Biochemist: Which surface of the target does this minibinder cover? The target is the crossover junction endodeoxyribonuclease RuvC from the Parcubacteria group.

Its sequence is: MRILGIDPGVERVGWGLVEIGGGKMEYRGCGCITTSKNSAHHDRLARISSEISSLVRKTKPTHAVVEKLFFAKNKKTALSVAESRGTIIVTLVSNKIPIFEFTPLEVKRAITGNGRAEKRQVAWVVKNILKIKAPITSDDALDALALCLMITPQSMG

The 66-residue starting binder is: MLEILYQIRSILSNMLKTLYYKAHEAKIAGTEKGKEVPKIIGDIMNPLFKAHEKVQKEIDEEEAKQ

Backbone model:
């Protein structure tokens, strides 16, 4: 089973890939899709959709985990991220990938037991559970891998 | 001194990993009361993270002496 985690954004979209089998979880890769601030918003969304489709074709995930938006603030950035998230969801559904969704609070609480966990605590759990030895310098990629940890061998059932 | 610190770090790391998996098991098993056990585990993990950071600082300081 291959789990694709996606941390939505417009300028940066984090992704992570974890394989689950034999009662264990294995790191398979991570990265970040970037778009230019100088491109029109609709072109940035189209690029995100294209990159997600390509990623799905190459990695053939069986499930995806996408971060839910917060209920908190209405800003131009929040609306843009919501549009990007909608684009990602439609792209995944069009590729027949089942989707799980979790809020940032749910992820932090499940991974560290603390909904207000520090970034380094989340990173520690991600690296140690997945046995990642190389540095991961992208916060977006780390956040995407953290979403994958919401799915365990038992939850796949 | 460093050897002892490495052993303590290893113990803390193993405890944190075990608690992560137990929190997930408790969430799945206890849907009716599934919030209490993960909270207890989180309350245990918080001081363990802090202890792990303190041990890491001591390790860094001892390694810098060599």

Structural biologist: A mostly helical patch and its adjoining loops, toward the C-terminal end of that target sequence. All the structures and binding changes here come from a computational model's assessment of predicted interfaces, not from measurement. Each round is compared with the baseline, the best design so far.

Biochemist: Is Lys27→Arg, in the binder's first helix, likely to strengthen binding?

Structural biologist: Yes, likely, and it becomes the baseline. The starting binder cannot be placed reliably, whereas this variant settles with Arg27 against target Ala110. Arginine keeps the positive charge, and its broad, flat tip may offer more surface for packing.

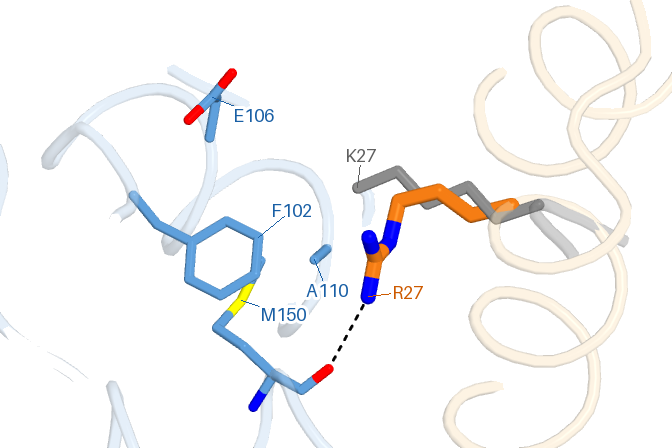
Lys27→Arg near target Glu106, Ala110 and Met150, with the old side chain gray, the new one orange and target residues blue. These views use one predicted model apiece and draw its polar contacts as dashes; the discussion ignores those that don't recur across predictions.

Biochemist: Is binding preserved, improved or reduced following Tyr20→Lys with Tyr21→Ser?

Structural biologist: Greatly reduced, the model predicts. On the first helix, Tyr20 lies against target Ile111, Val125, Ile129 and Leu149 and hydrogen-bonds to the Leu149 backbone, while Tyr21 meets Ile129. The variant has no dependable placement. Polar replacements probably suit this greasy patch poorly, though I can't divide the blame between them.

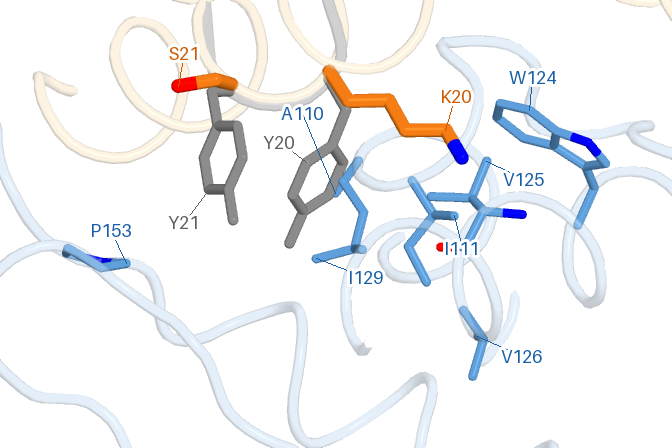
Tyr20→Lys and Tyr21→Ser, overlaid on the earlier pose, near target Ile111, Val125 and Ile129.

Biochemist: Would Phe49→Leu, in the second helix, compromise the binder's hold?

Structural biologist: Yes, it is expected to. Phe49 nestles among target Thr112, Gln121, Trp124 and Val125, and with leucine the binder's position becomes uncertain. Leucine is hydrophobic too, but may not fill the space as the ring does.

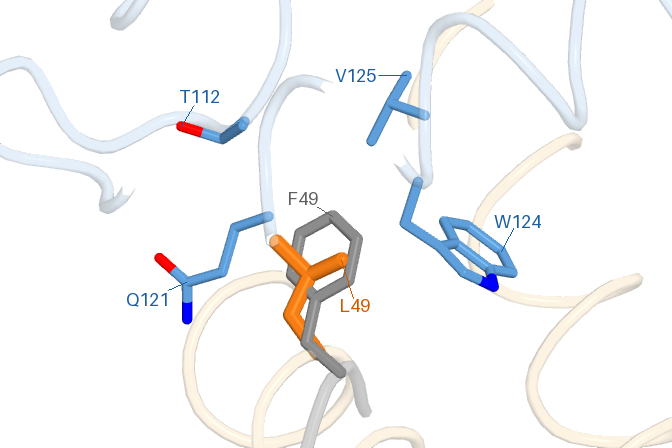
Phe49→Leu beside target Thr112, Gln121, Trp124 and Val125.

Biochemist: Relative to the baseline, is the His52→Ile variant tighter or looser?

Structural biologist: Looser, by prediction. His52, on the second helix, rests against target Trp124 and hydrogen-bonds to it. Isoleucine's side chain cannot make that bond, which may matter, but the variant's pose is too uncertain to read.

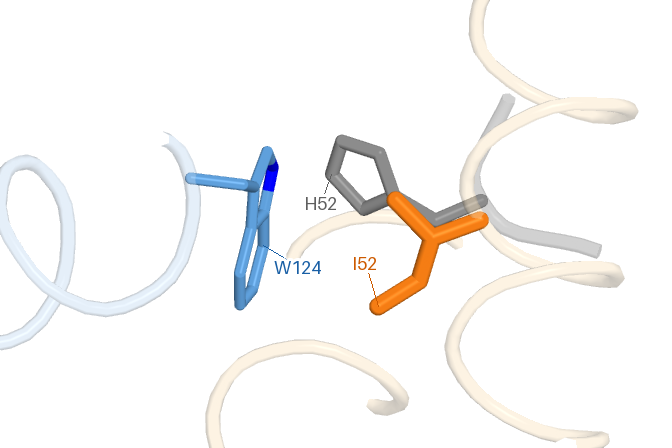
His52→Ile beside target Trp124.

Biochemist: What consequence does Lys17→Gln with Phe49→Tyr have?

Structural biologist: Predicted binding becomes weaker. In the baseline, Lys17 on the first helix leans on target Asn128 and Ile129, and Phe49 sits by target Trp124 and Val125. No trustworthy pose emerges for the variant, and either mutation could be responsible.

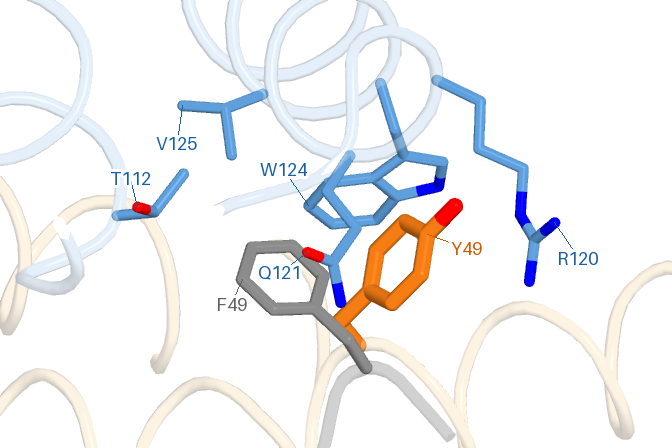
Phe49→Tyr among target Thr112, Gln121, Trp124 and Val125.

Biochemist: Is Ile28→Ser likely to strengthen binding?

Structural biologist: No, it is probably neutral, so the baseline stays. Ile28, on the first helix, contacts target Gln154, while serine only grazes Gln154 and Ser155. Binder Glu53 also ends up near the like-charged target Glu118. Isoleucine's bulk seems dispensable here.

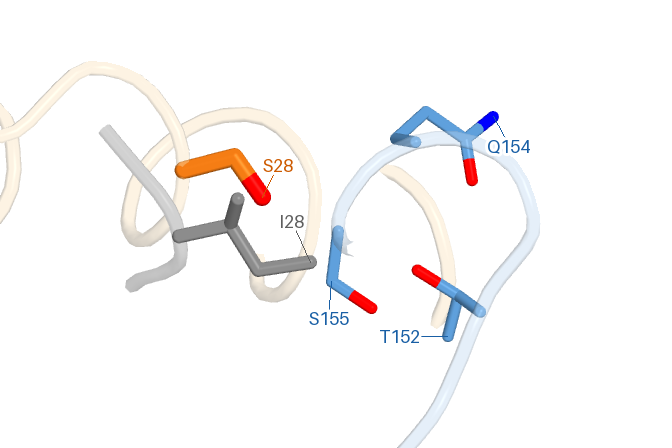
Ile28→Ser near target Thr152, Gln154 and Ser155.

Biochemist: Does Glu25→Trp with Gly42→Gln preserve, improve or reduce binding?

Structural biologist: It reduces computed binding. Glu25, on the first helix, has no consistent target contact, and Gly42, on the second, just brushes target Thr112 and Gly113. Glutamine might crowd that spot, but the variant can't be placed with confidence and neither mutation is isolated.

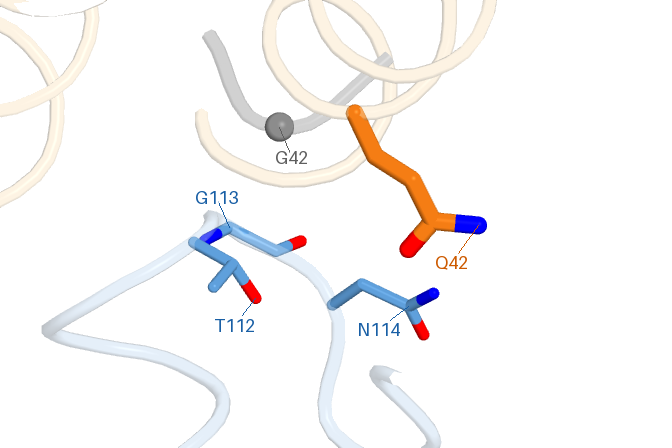
Gly42→Gln near target Thr112, Gly113 and Asn114.

Biochemist: Would Ala23→Leu compromise the hold?

Structural biologist: Unlikely; the hold is predicted to tighten greatly, and this becomes the baseline. Ala23, on the first helix, makes no lasting contact, whereas leucine reaches target Ala110, Ile111, Thr112 and Gly113, where a helix runs into a loop. It probably fills a space that alanine leaves empty. Elsewhere, binder Ile28 gains target Thr152, while Tyr20 loses its hydrogen bond and His24 leaves target Met150.

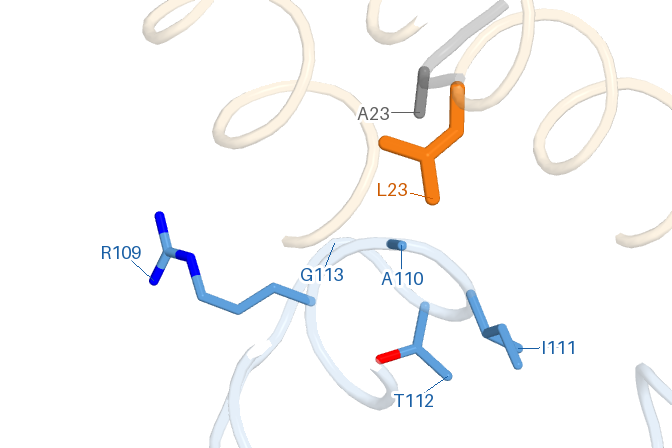
Ala23→Leu beside target Ala110, Ile111, Thr112 and Gly113.

Biochemist: Against that baseline, is Phe49→Tyr alone tighter or looser?

Structural biologist: Far looser, in the model. Tyrosine meets the same target residues as phenylalanine, and binder Asn46 even gains a hydrogen bond to target Gln121. However, Leu23 loses target Ala110 and Ile28 loses target Thr152. My inference is that the added hydroxyl fits poorly or is costly to bury.

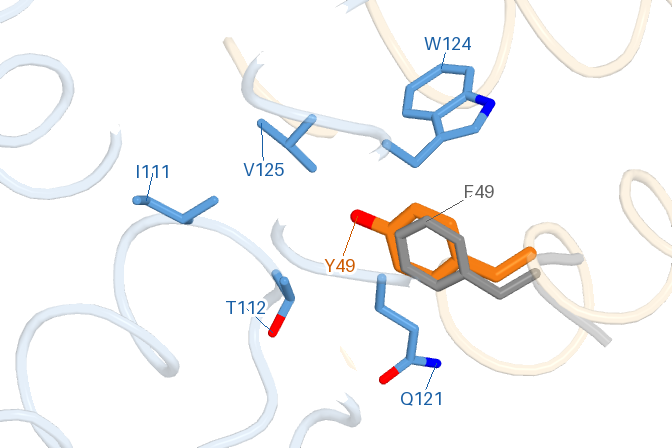
Phe49→Tyr among target Ile111, Thr112, Gln121, Trp124 and Val125.

Biochemist: What does Lys17→Ile with Asn46→Met do to binding?

Structural biologist: Predicted binding becomes stronger, and both mutations are carried forward. Ile17 keeps target Asn128 and Ile129 and adds Trp124. On the second helix, Asn46 only skims target Asn114 and Gln121, whereas methionine lies against Thr112, Asn114 and Ala117. Both plausibly add nonpolar packing, so neither gets sole credit.

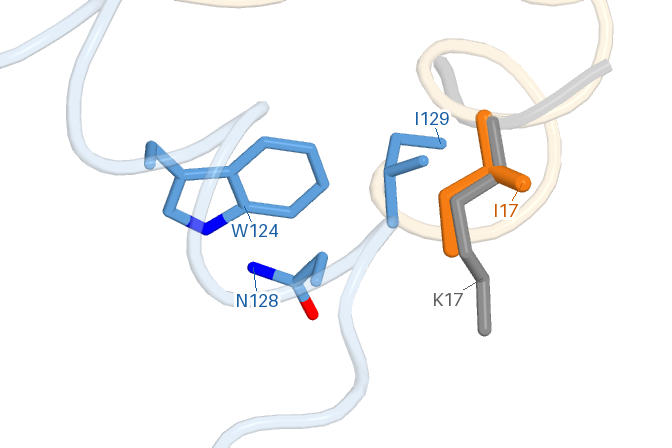
Lys17→Ile beside target Trp124, Asn128 and Ile129.

Biochemist: Is Pro38→Gln likely to strengthen binding?

Structural biologist: Yes, that is the prediction, and it joins the baseline. Proline grazes target Gly113, glutamine grazes Gly113 and Arg109, and binder His24 picks up target Thr152. Those modest contacts explain little. Removing proline, which lacks a backbone amide hydrogen, may steady the second helix.

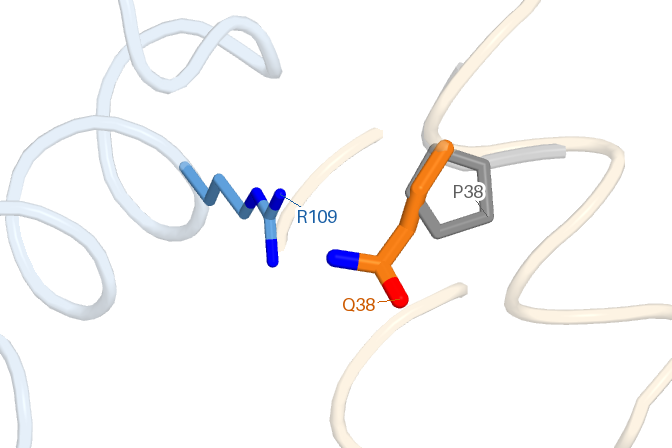
Pro38→Gln near target Arg109.

Biochemist: Is binding preserved, improved or reduced following Phe49→Ser?

Structural biologist: Sharply reduced, by prediction. The ring's contacts with target Thr112, Gln121 and Val125 give way to a faint touch on Trp124. Binder Ser13 and Ile17 lose Trp124, and Met46 loses target Asn114. Hydrogen bonds gained by binder Tyr20 and His24 apparently cannot make up for the vacated space.

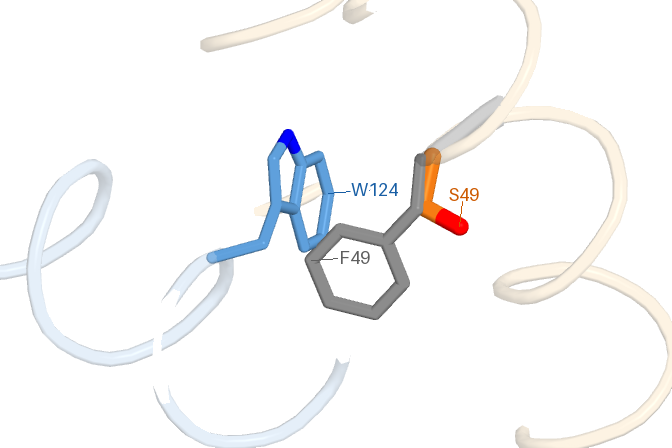
Phe49→Ser near target Trp124, with the old binder overlaid on the new pose.

Biochemist: Would Lys54→Arg compromise the hold?

Structural biologist: Unlikely; the modelled hold stays about the same, and the baseline is unchanged. Neither side chain engages the target consistently from this second-helix position, and the charge is conserved. Binder Ile28 slips off target Gln154 at no evident cost.

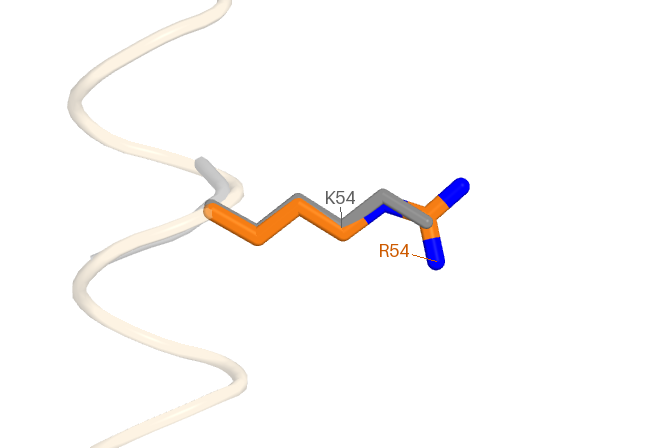
Lys54→Arg, with no target residue close enough to be drawn.

Biochemist: On the present baseline, is His52→Ile tighter or looser?

Structural biologist: Predicted to be looser again. Both side chains contact target Trp124, and histidine shows no hydrogen bond here, so that bond cannot explain both rounds. Its flat ring may simply suit tryptophan better. Binder Met46 also loses target Ala117.

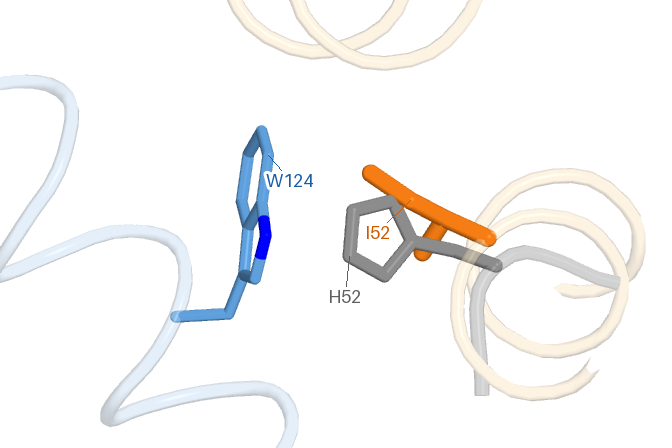
His52→Ile next to target Trp124.

Biochemist: What consequence does Ile28→Val have?

Structural biologist: Essentially none for computed binding, so isoleucine stays. Valine retains target Gln154 and adds Thr152. Together with the serine result, that suggests a tolerant position.

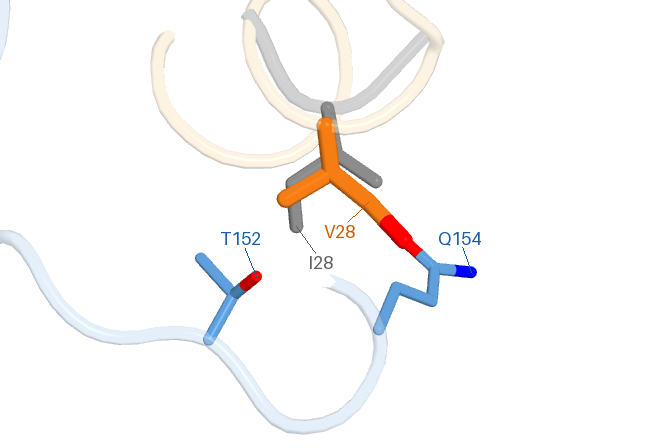
Ile28→Val near target Thr152 and Gln154.

Biochemist: Is His24→Asn likely to strengthen binding?

Structural biologist: No, it is expected to be neutral, and it isn't kept. His24, on the first helix, rests on target Thr152, which asparagine hardly reaches. That loop contact seems to contribute little.

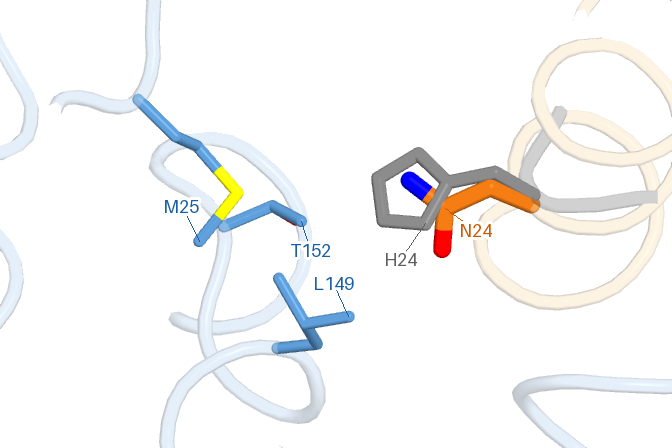
His24→Asn near target Met25, Leu149 and Thr152.

Biochemist: Does Phe49→Val preserve, improve or reduce binding?

Structural biologist: It reduces predicted binding. Valine keeps target Gln121 and meets Trp124, but gives up Thr112 and Val125. Binder Ser13, Leu16 and Ile17 all lose Trp124, although Ser13 and Tyr20 gain hydrogen bonds to target Asn128 and Leu149, respectively. As with leucine, hydrophobicity without the ring's shape seems insufficient.

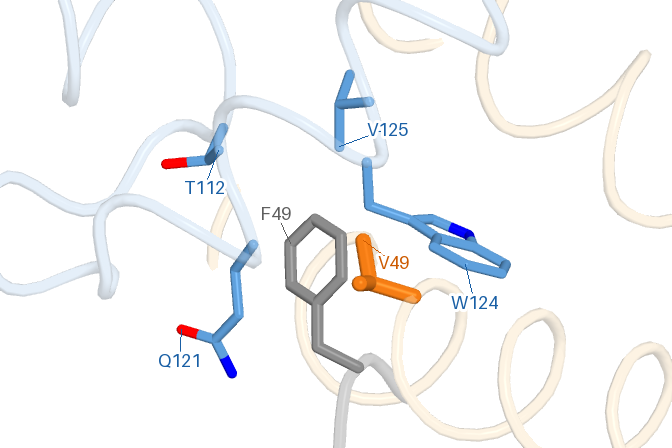
Phe49→Val among target Thr112, Gln121, Trp124 and Val125.

Biochemist: Would Arg27→Val compromise the hold?

Structural biologist: Yes, the model expects it to weaken. Both residues contact target Ala110, but only arginine hydrogen-bonds to the backbone of target Met150. Binder Leu23 regains Ala110 and His24 meets target Met25, apparently without compensating. Since lysine also ranks below arginine, reach and hydrogen-bond geometry probably matter beyond charge alone.

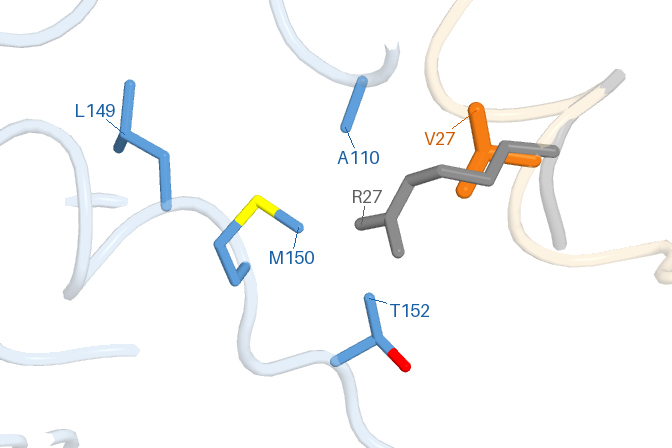
Arg27→Val near target Ala110, Leu149, Met150 and Thr152.

Biochemist: Where does that leave the design?

Structural biologist: The best overall carries Lys17→Ile, Ala23→Leu, Lys27→Arg, Pro38→Gln and Asn46→Met. It has a confidently modelled interface and is predicted to bind far better than the start.

Its sequence is: MLEILYQIRSILSNMLITLYYKLHEARIAGTEKGKEVQKIIGDIMMPLFKAHEKVQKEIDEEEAKQ

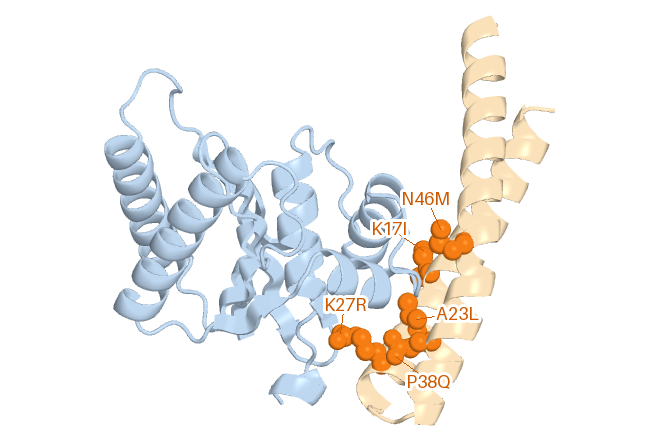
The final complex, with the target pale blue, the binder pale orange and side chains that differ from the start as orange spheres.

Biochemist: So what does this target want from a binder?

Structural biologist: The predictions favor two helices presenting closely fitted, largely nonpolar side chains. On the first, they favor Tyr20 and Tyr21, judged as a pair, over the target's Ile111, Val125 and Ile129 patch, leucine at 23 to reach the turn around target Thr112, and arginine at 27 to bond with the target's Met150 backbone.

On the second, they favor phenylalanine at 49 against target Thr112, Gln121 and Val125, histidine at 52 against target Trp124, and glutamine over proline at 38. Binder Ile17 and Met46 are favored together. Binder Glu53 forms a modelled salt bridge with target Arg120, though no round tests its worth.

Binder positions 24, 28 and 54 tolerate the mutations tried. The predictions argue against swapping both tyrosines for nonaromatic polar residues, putting valine at 27 or isoleucine at 52, and either shrinking Phe49 or adding a hydroxyl to its ring.